The starting design is a 71-residue minibinder that lays two helices against a YCII-related domain-containing protein from Leptospira.

Starting binder: SKFLEKFLDENVRAYEAVVEAAKAEVEAAKKAGSSEVEAKEKRVEKLEKLLEELKEDAEEVLEKEKREEQQ

Target: MMKKYLFLSVGFEKPTQEIMQAWGKWFSSIKDRLADSGGHFAIGREVTRKGTIQLPLDLNSITGYIIVNAENMDQAEEIARNCPIITSLKIFEIMSAKG

Modelled complex:
Amino acid sequence: MMKKYLFLSVGFEKPTQEIMQAWGKWFSSIKDRLADSGGHFAIGREVTRKGTIQLPLDLNSITGYIIVNAENMDQAEEIARNCPIITSLKIFEIMSAKG
Amino acid sequence: SKFLEKFLDENVRAYEAVVEAAKAEVEAAKKAGSSEVEAKEKRVEKLEKLLEELKEDAEEVLEKEKREEQQ
């Protein structure tokens, strides 16, 4: 049974040409597994009970997302290990009420 | 590929937003009479240079990809 995994990219840094090319190859290699080809985030905000905080855009920031279909977390992690990330990639299973 | 083109376009747009935010910080610092104006202006210059490099690199990578696909 396929599950959905949220990949969150971490870190804001200019990619090299080699990294750009590797991203192209990576997307091609997993295109049949993409539930959502994702997006890159602009500057964000955090809404709290005490008000709104302007989020920074630095090496600790979440900068994008992708949603991937995989059988389990081990498979999702293997897909992520091939990703040409600059800093890190956080992986979460998206729990389904129907599944 | 369309995925790479989308990825690079979004990267450029994110960097443009950072440059604009840095420029706004310079303007705010000037209005406040802050001693940090010169440092903030140098950051804007550095970010603008990186943005131009990002655009040039993205263009070259996409051109290389198109050439390889045609061969």

All structures and binding outcomes here are computational estimates, and none has been measured.

On the binder's first helix, F3, L4, F7 and L8 cover a largely hydrophobic target surface that includes M20, W23, G24 and F27. Binder K6 and E10 hydrogen-bond to the backbone of target G38 and H40, while Y15 and V18 rest against target F12. The second helix meets target K14, P15, Q17, M20 and Q21, with binder D57 forming a salt bridge to K14 and a hydrogen bond to Q17.

Mutations are always in the binder. Each mutant is made from, and compared with, the best design so far, called the parent.

## Mutant 1: A14L/Y15E/D57N

A14L/Y15E/D57N is predicted to be a large step back from the parent. The mutant cannot be placed reliably on the target, so its contacts are unknown. It enlarges a residue near target H40 and F41, removes the ring beside target F12, and neutralizes the partner of target K14. Any of these could be responsible.

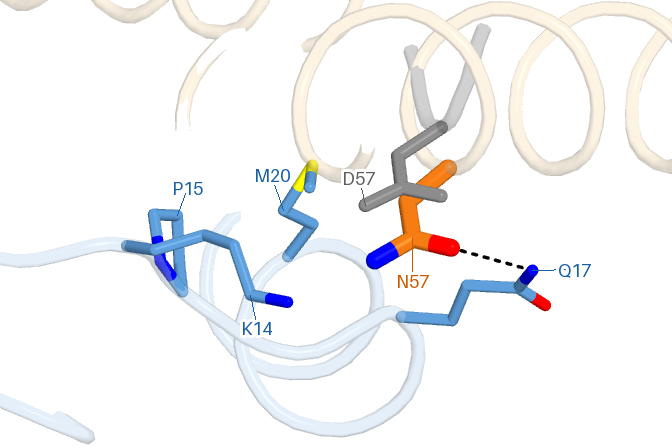
The D57N site with target K14, P15, Q17 and M20, showing the old side chain in gray, the new one in orange and target residues in blue. Throughout, dashed lines are the polar contacts of just the one model drawn; the text counts only contacts that most of the models share.

## Mutant 2: E10L

With E10L, the complex is expected to be about as stable as before. Leucine gives up glutamate's hydrogen bond to the backbone of target H40 but still leans against that residue. The bond seems dispensable here, and the parent stays.

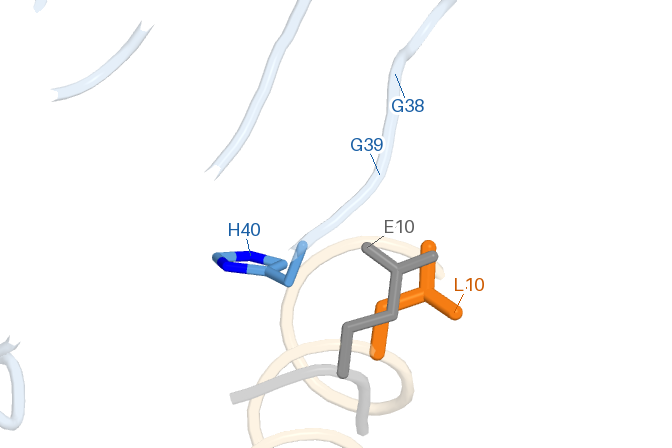
E10L beside target G38, G39 and H40.

## Mutant 3: V61E

The predicted affinity of V61E sinks below the parent's. Valine fits against target Q17, M20 and Q21. Glutamate loses Q21 and hydrogen-bonds to Q17, while binder D57 loses its own bond to that glutamine. The mutation may merely swap one polar partner for another while bringing charge close to the nonpolar target M20.

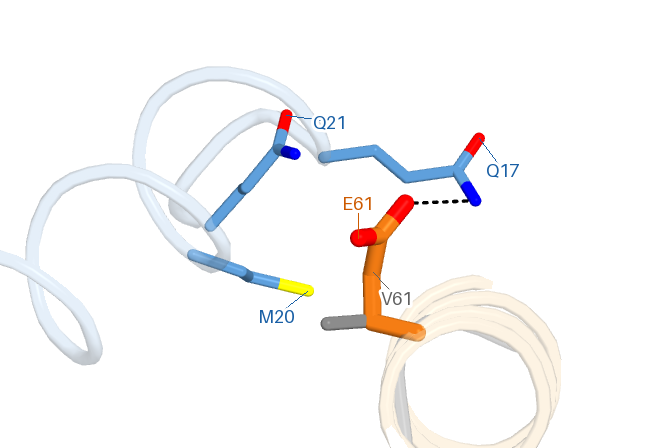
V61E with target Q17, M20 and Q21.

## Mutant 4: E10N/D57N

Modelling of E10N/D57N indicates severely impaired binding, and no dependable bound arrangement emerges. Since position 10 tolerates leucine, suspicion falls on D57N, also present in mutant 1. Asparagine keeps aspartate's shape but cannot form the salt bridge to target K14. Neither mutant tests this change alone.

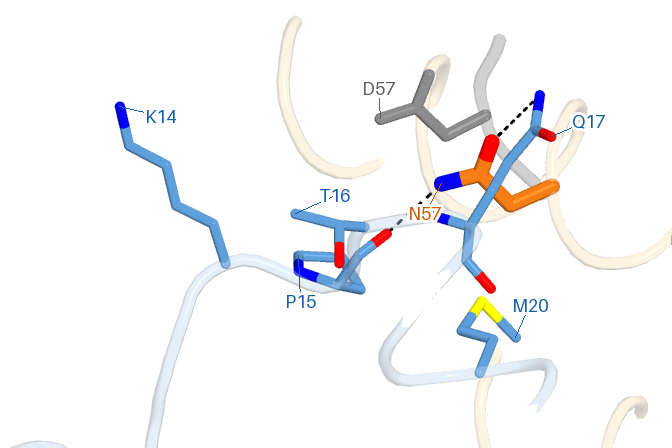
The D57N site with target K14, P15, Q17 and M20.

## Mutant 5: F3D

F3D appears to boost predicted binding. Phenylalanine lies across target F27, K31, L34 and S37. Aspartate keeps the F27 contact and forms a salt bridge with K31. Elsewhere, binder L4 reaches target W23, and binder Y15 slips off target K14. A polar residue plausibly suits this end of the interface, where the hydrophobic patch gives way to lysine and serine. F3D becomes the parent.

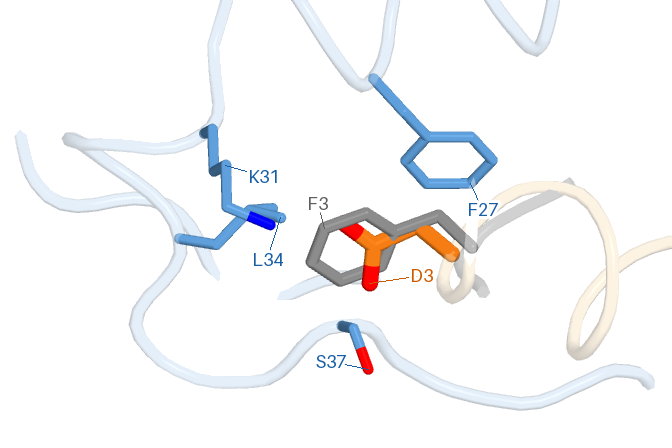
F3D among target F27, K31, L34 and S37.

## Mutant 6: L4P/A17G/V18N

Against the parent, L4P/A17G/V18N is computed to be far weaker, with no trustworthy placement on the target. In the parent, L4 covers target W23 and G24, V18 meets target F12 and L57, and A17 only grazes target A42 and I43. Proline and glycine both tend to destabilize helices, and asparagine makes a nonpolar contact polar, so the first helix may suffer in several ways.

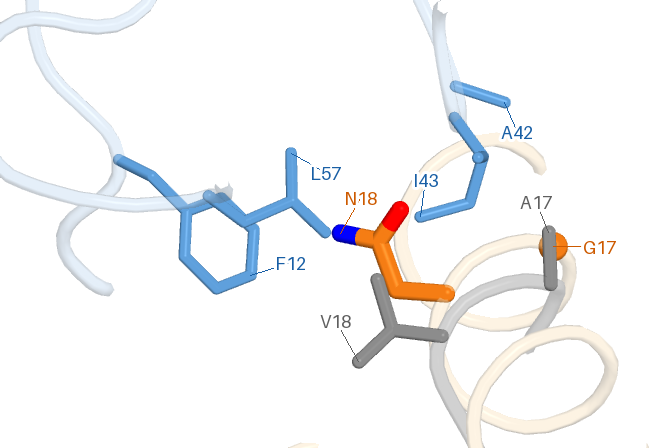
V18N and A17G near target F12, A42, I43 and L57.

## Mutant 7: L4I/L54I

L4I/L54I marks a large predicted regression. Binder I4 keeps target G24 but loses W23, and I54 keeps target K14 but trades P15 for M20. Binder K6 and E10 lose their bonds to the target backbone, and D3 leaves target F27. New contacts form farther along, at binder A14, Y15 and A21. The pattern suggests that the first helix has shifted, perhaps because isoleucine branches closer to the backbone than leucine does.

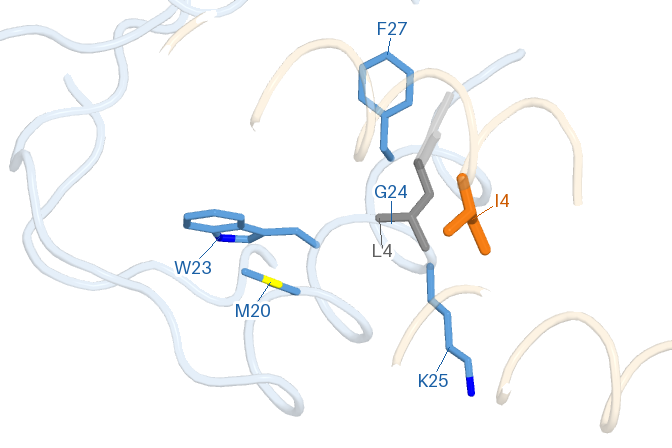
L4I with target M20, W23, G24 and F27.

## Mutant 8: A14I/L54I

If the binder acquires A14I/L54I, the modelled complex becomes much less stable. Binder I14 reaches target F12 and H40, which alanine does not, while I54 again loses target P15. Binder N11 and L50 also pick up target W23 and K14, respectively. The contacts do not readily explain so large a loss, and the parent is retained.

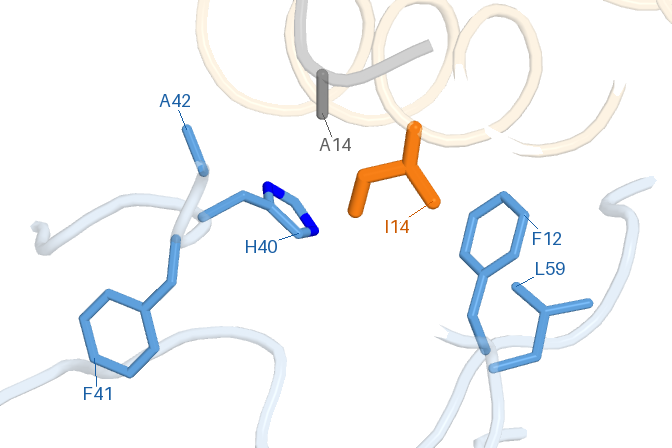
A14I beside target F12, H40, F41 and A42.

## Mutant 9: E60V

E60V probably falls short of the parent in predicted affinity. Valine still touches target Q17 but cannot hydrogen-bond to it as glutamate does. Binder E10 also loses its bond to the backbone of target H40, although L8 gains target W23. The lost polar contacts may contribute, as may valine's modest helix propensity.

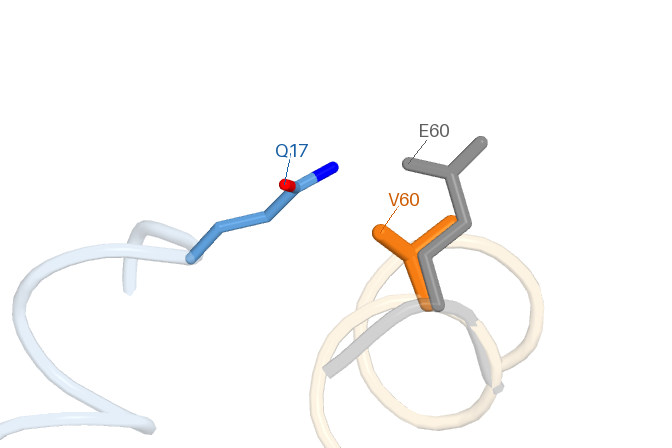
E60V next to target Q17.

## Mutant 10: E10G/N11V/A58K

For E10G/N11V/A58K, the model gives improved binding. Valine replaces N11's hydrogen bond to target H40 with nonpolar contact against target P15 and H40. Binder G10 and K58 only brush target H40 and M20, respectively, where the old residues sit more closely.

Binder K6 gains a salt bridge to target D36, and Y15 regains target K14 and bonds to its backbone, while V18 loses target L57. The fit of V11 is a plausible source of the gain, but it is not isolated. All three mutations pass into the parent.

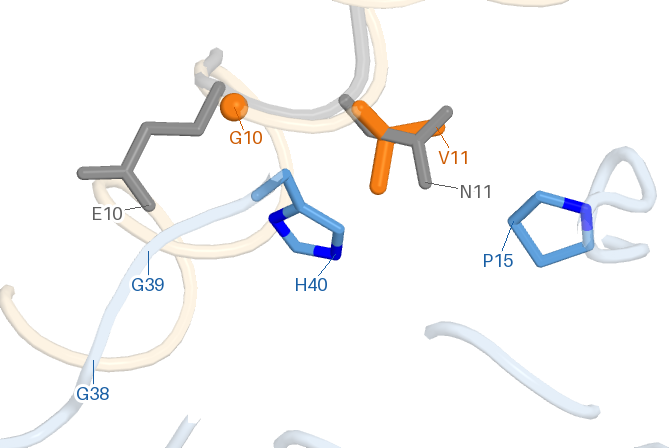
N11V and E10G with target P15, G38, G39 and H40.

## Mutant 11: Y15W/L50E/K58M

Y15W/L50E/K58M appears to compromise binding in the model. Tryptophan stays against target F12 and K14 but lacks tyrosine's hydrogen bond to the K14 backbone. Binder E50 still touches that lysine, and M58 remains marginal. A new salt bridge from binder E53 to target K14 does not rescue the mutant. The bulkier ring may fit less well, or the loss of leucine may matter.

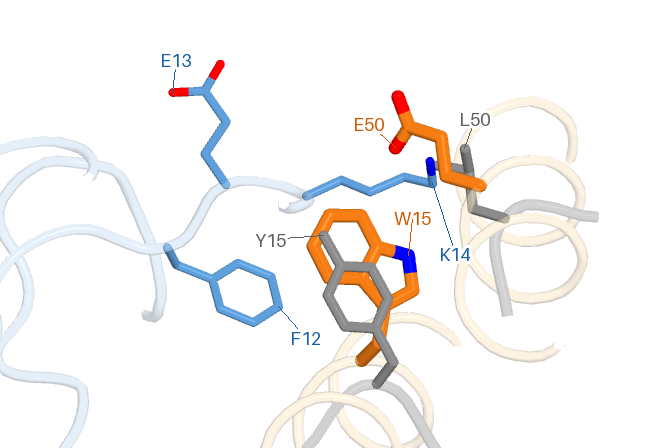
Y15W and L50E beside target F12, E13 and K14.

## Mutant 12: D3H

D3H and the parent are predicted to be equivalent. Histidine keeps target F27 and S37 and adds L34, but gives up the salt bridge to K31 and a hydrogen bond to S37. Binder K6 also loses its bridge to target D36. Negative charge is apparently not essential at position 3, perhaps because added packing compensates. D3 stays.

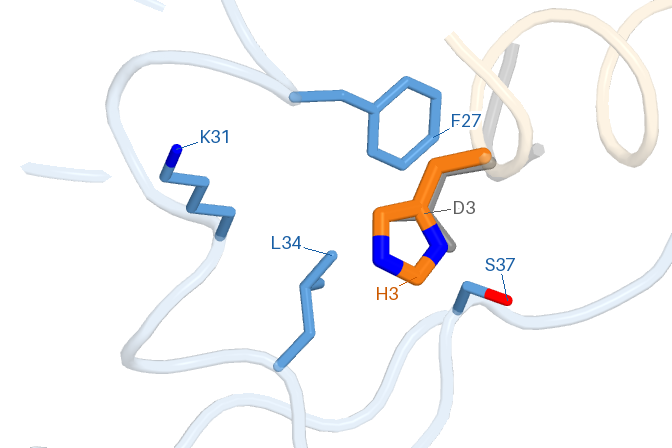
D3H among target F27, K31, L34 and S37.

## Mutant 13: Y15F/E65V

Y15F/E65V brings no appreciable change in predicted binding and is not carried forward. Phenylalanine preserves the contacts with target F12 and K14 without the hydrogen bond to the K14 backbone. Position 65 goes from skimming target G24 to making no consistent contact. At position 15, the ring seems to matter more than the hydroxyl.

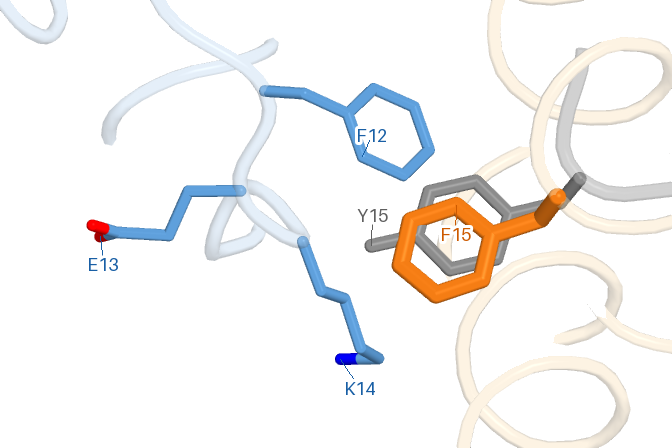
Y15F with target F12, E13 and K14.

## Mutant 14: K64R

With K64R, the computed stability of the complex stays about the same. The parent's lysine hardly reaches target Q21, whereas arginine lies against it and hydrogen-bonds to target Q17. That glutamine already has binder D57 and E60 as partners, so another may add little. The parent keeps K64.

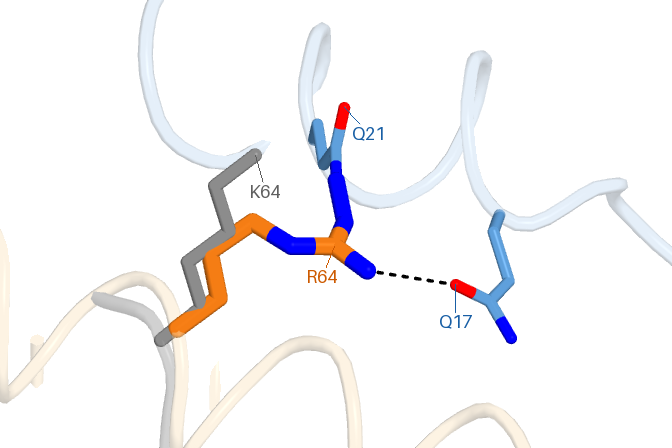
K64R near target Q17 and Q21.

## Mutant 15: D3H/G10E/Y15W

The predicted affinity of D3H/G10E/Y15W drops below the parent's. Binder E10 restores the bond to the backbone of target H40. However, H3 lacks aspartate's polar contacts, K6 loses target D36, and W15 gains target E13 while forfeiting the bond to the target K14 backbone. D3H alone is neutral, which points toward the other mutations or their combination. Y15W also appears in the weaker mutant 11.

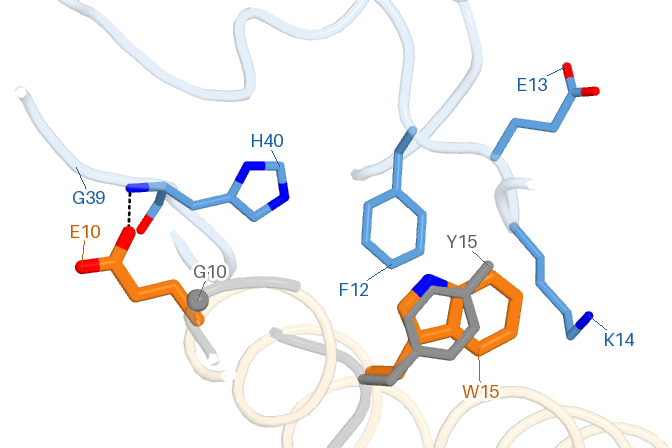
Y15W and G10E with target F12, E13, K14, G39 and H40.

## Mutant 16: D3S/Y15R/E65P

The calculation for D3S/Y15R/E65P shows greatly impaired binding. Serine retains only target F27, and binder K6 loses target D36. Arginine still lies along target F12 and K14 and bonds to the backbone of E13, but it replaces an aromatic ring with positive charge beside a lysine. Proline has no persistent target contact and may disrupt the second helix. These effects cannot be separated.

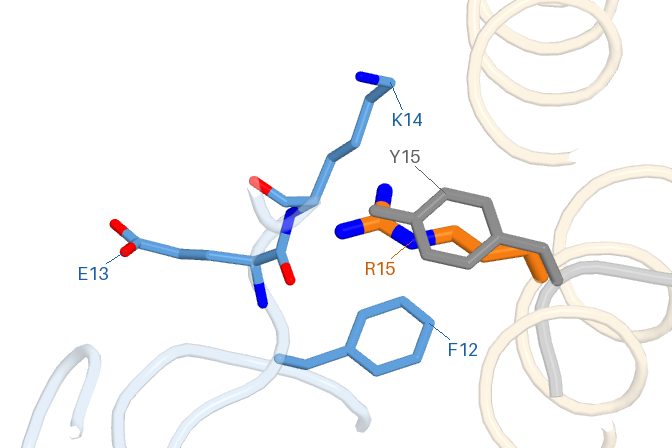
Y15R beside target F12, E13 and K14.

## Mutant 17: A17K/L54I/E60F

A17K/L54I/E60F appears neutral in the predictions, so the parent stands. Binder K17 stays on the fringe of target A42 and I43, and I54 loses target P15. Binder F60 replaces the hydrogen bond to target Q17 with packing, so that bond is not indispensable. L54I is tolerated here, suggesting that the large losses in mutants 7 and 8 depend on the accompanying mutations or on the earlier parent.

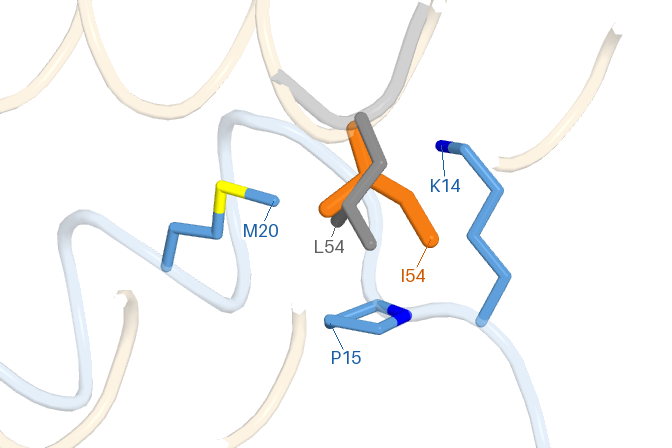
L54I with target K14, P15 and M20.

## Mutant 18: A14Q/V18A

Compared with the parent, A14Q/V18A is predicted to bind more strongly. Where alanine makes only glancing contact, glutamine lies against target F12 and H40 and hydrogen-bonds to the backbone of target F41 and T63. Binder A18 keeps target F12, and Y15 gains target E13.

Isoleucine at position 14 also reaches F12 and H40, but only glutamine's amide offers the backbone bonds, which may explain the difference. The smaller residue one helical turn away may make room for it. Both mutations are kept, and neither is tested alone.

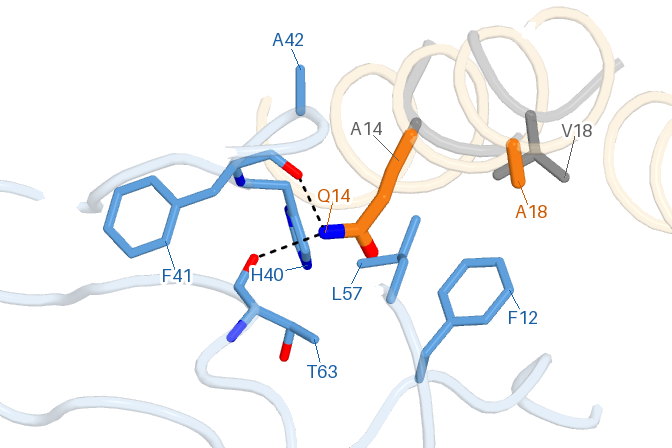
A14Q and V18A with target F12, H40, F41, A42, L57 and T63.

## What the target asks of a binder

The best design overall is mutant 18, which carries F3D/E10G/N11V/A14Q/V18A/A58K. It is predicted to bind far better than the starting design, and its interface is modelled with confidence.

Final binder: SKDLEKFLDGVVRQYEAAVEAAKAEVEAAKKAGSSEVEAKEKRVEKLEKLLEELKEDKEEVLEKEKREEQQ

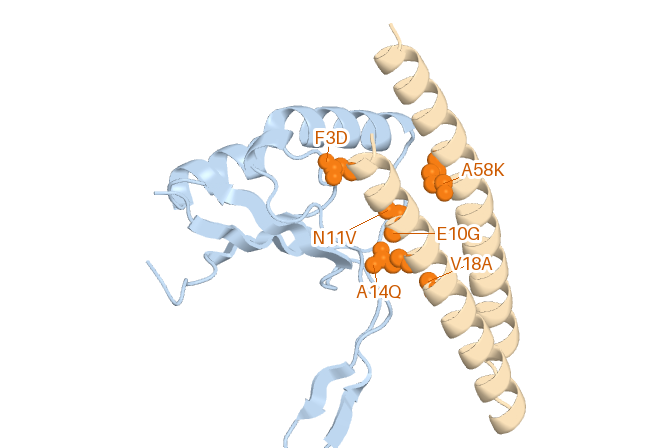
The final complex, with the target in pale blue, the binder in pale orange and side chains that differ from the start as orange spheres.

On the first helix, the predictions favor a hydrophobic core of L4, F7 and L8 over target M20, W23, G24 and F27, extended by V11 against target P15 and H40. Polar groups flank it: aspartate or histidine at position 3, K6 at the backbone of target G38, and Q14 at the backbone of target F41 and T63. Position 15 does best with tyrosine or phenylalanine against target F12 and K14. Small residues serve at positions 10 and 18.

On the second helix, they favor D57 paired with target K14 and Q17, nonpolar L50 and L54 along target K14, and V61 against target M20 and Q21. E60 supplies a further bond to target Q17.

The predictions argue against glutamate at position 61 and valine at 60. With less certainty, because these changes occur only in combinations, they disfavor removing the charge at 57, isoleucine at 4, bulky aliphatic residues at 14, tryptophan or charged residues at 15, and proline in either helix. Added contacts alone do not ensure a predicted gain, and the favored designs match nonpolar side chains to the target's hydrophobic surface and polar ones to its exposed backbone and polar side chains.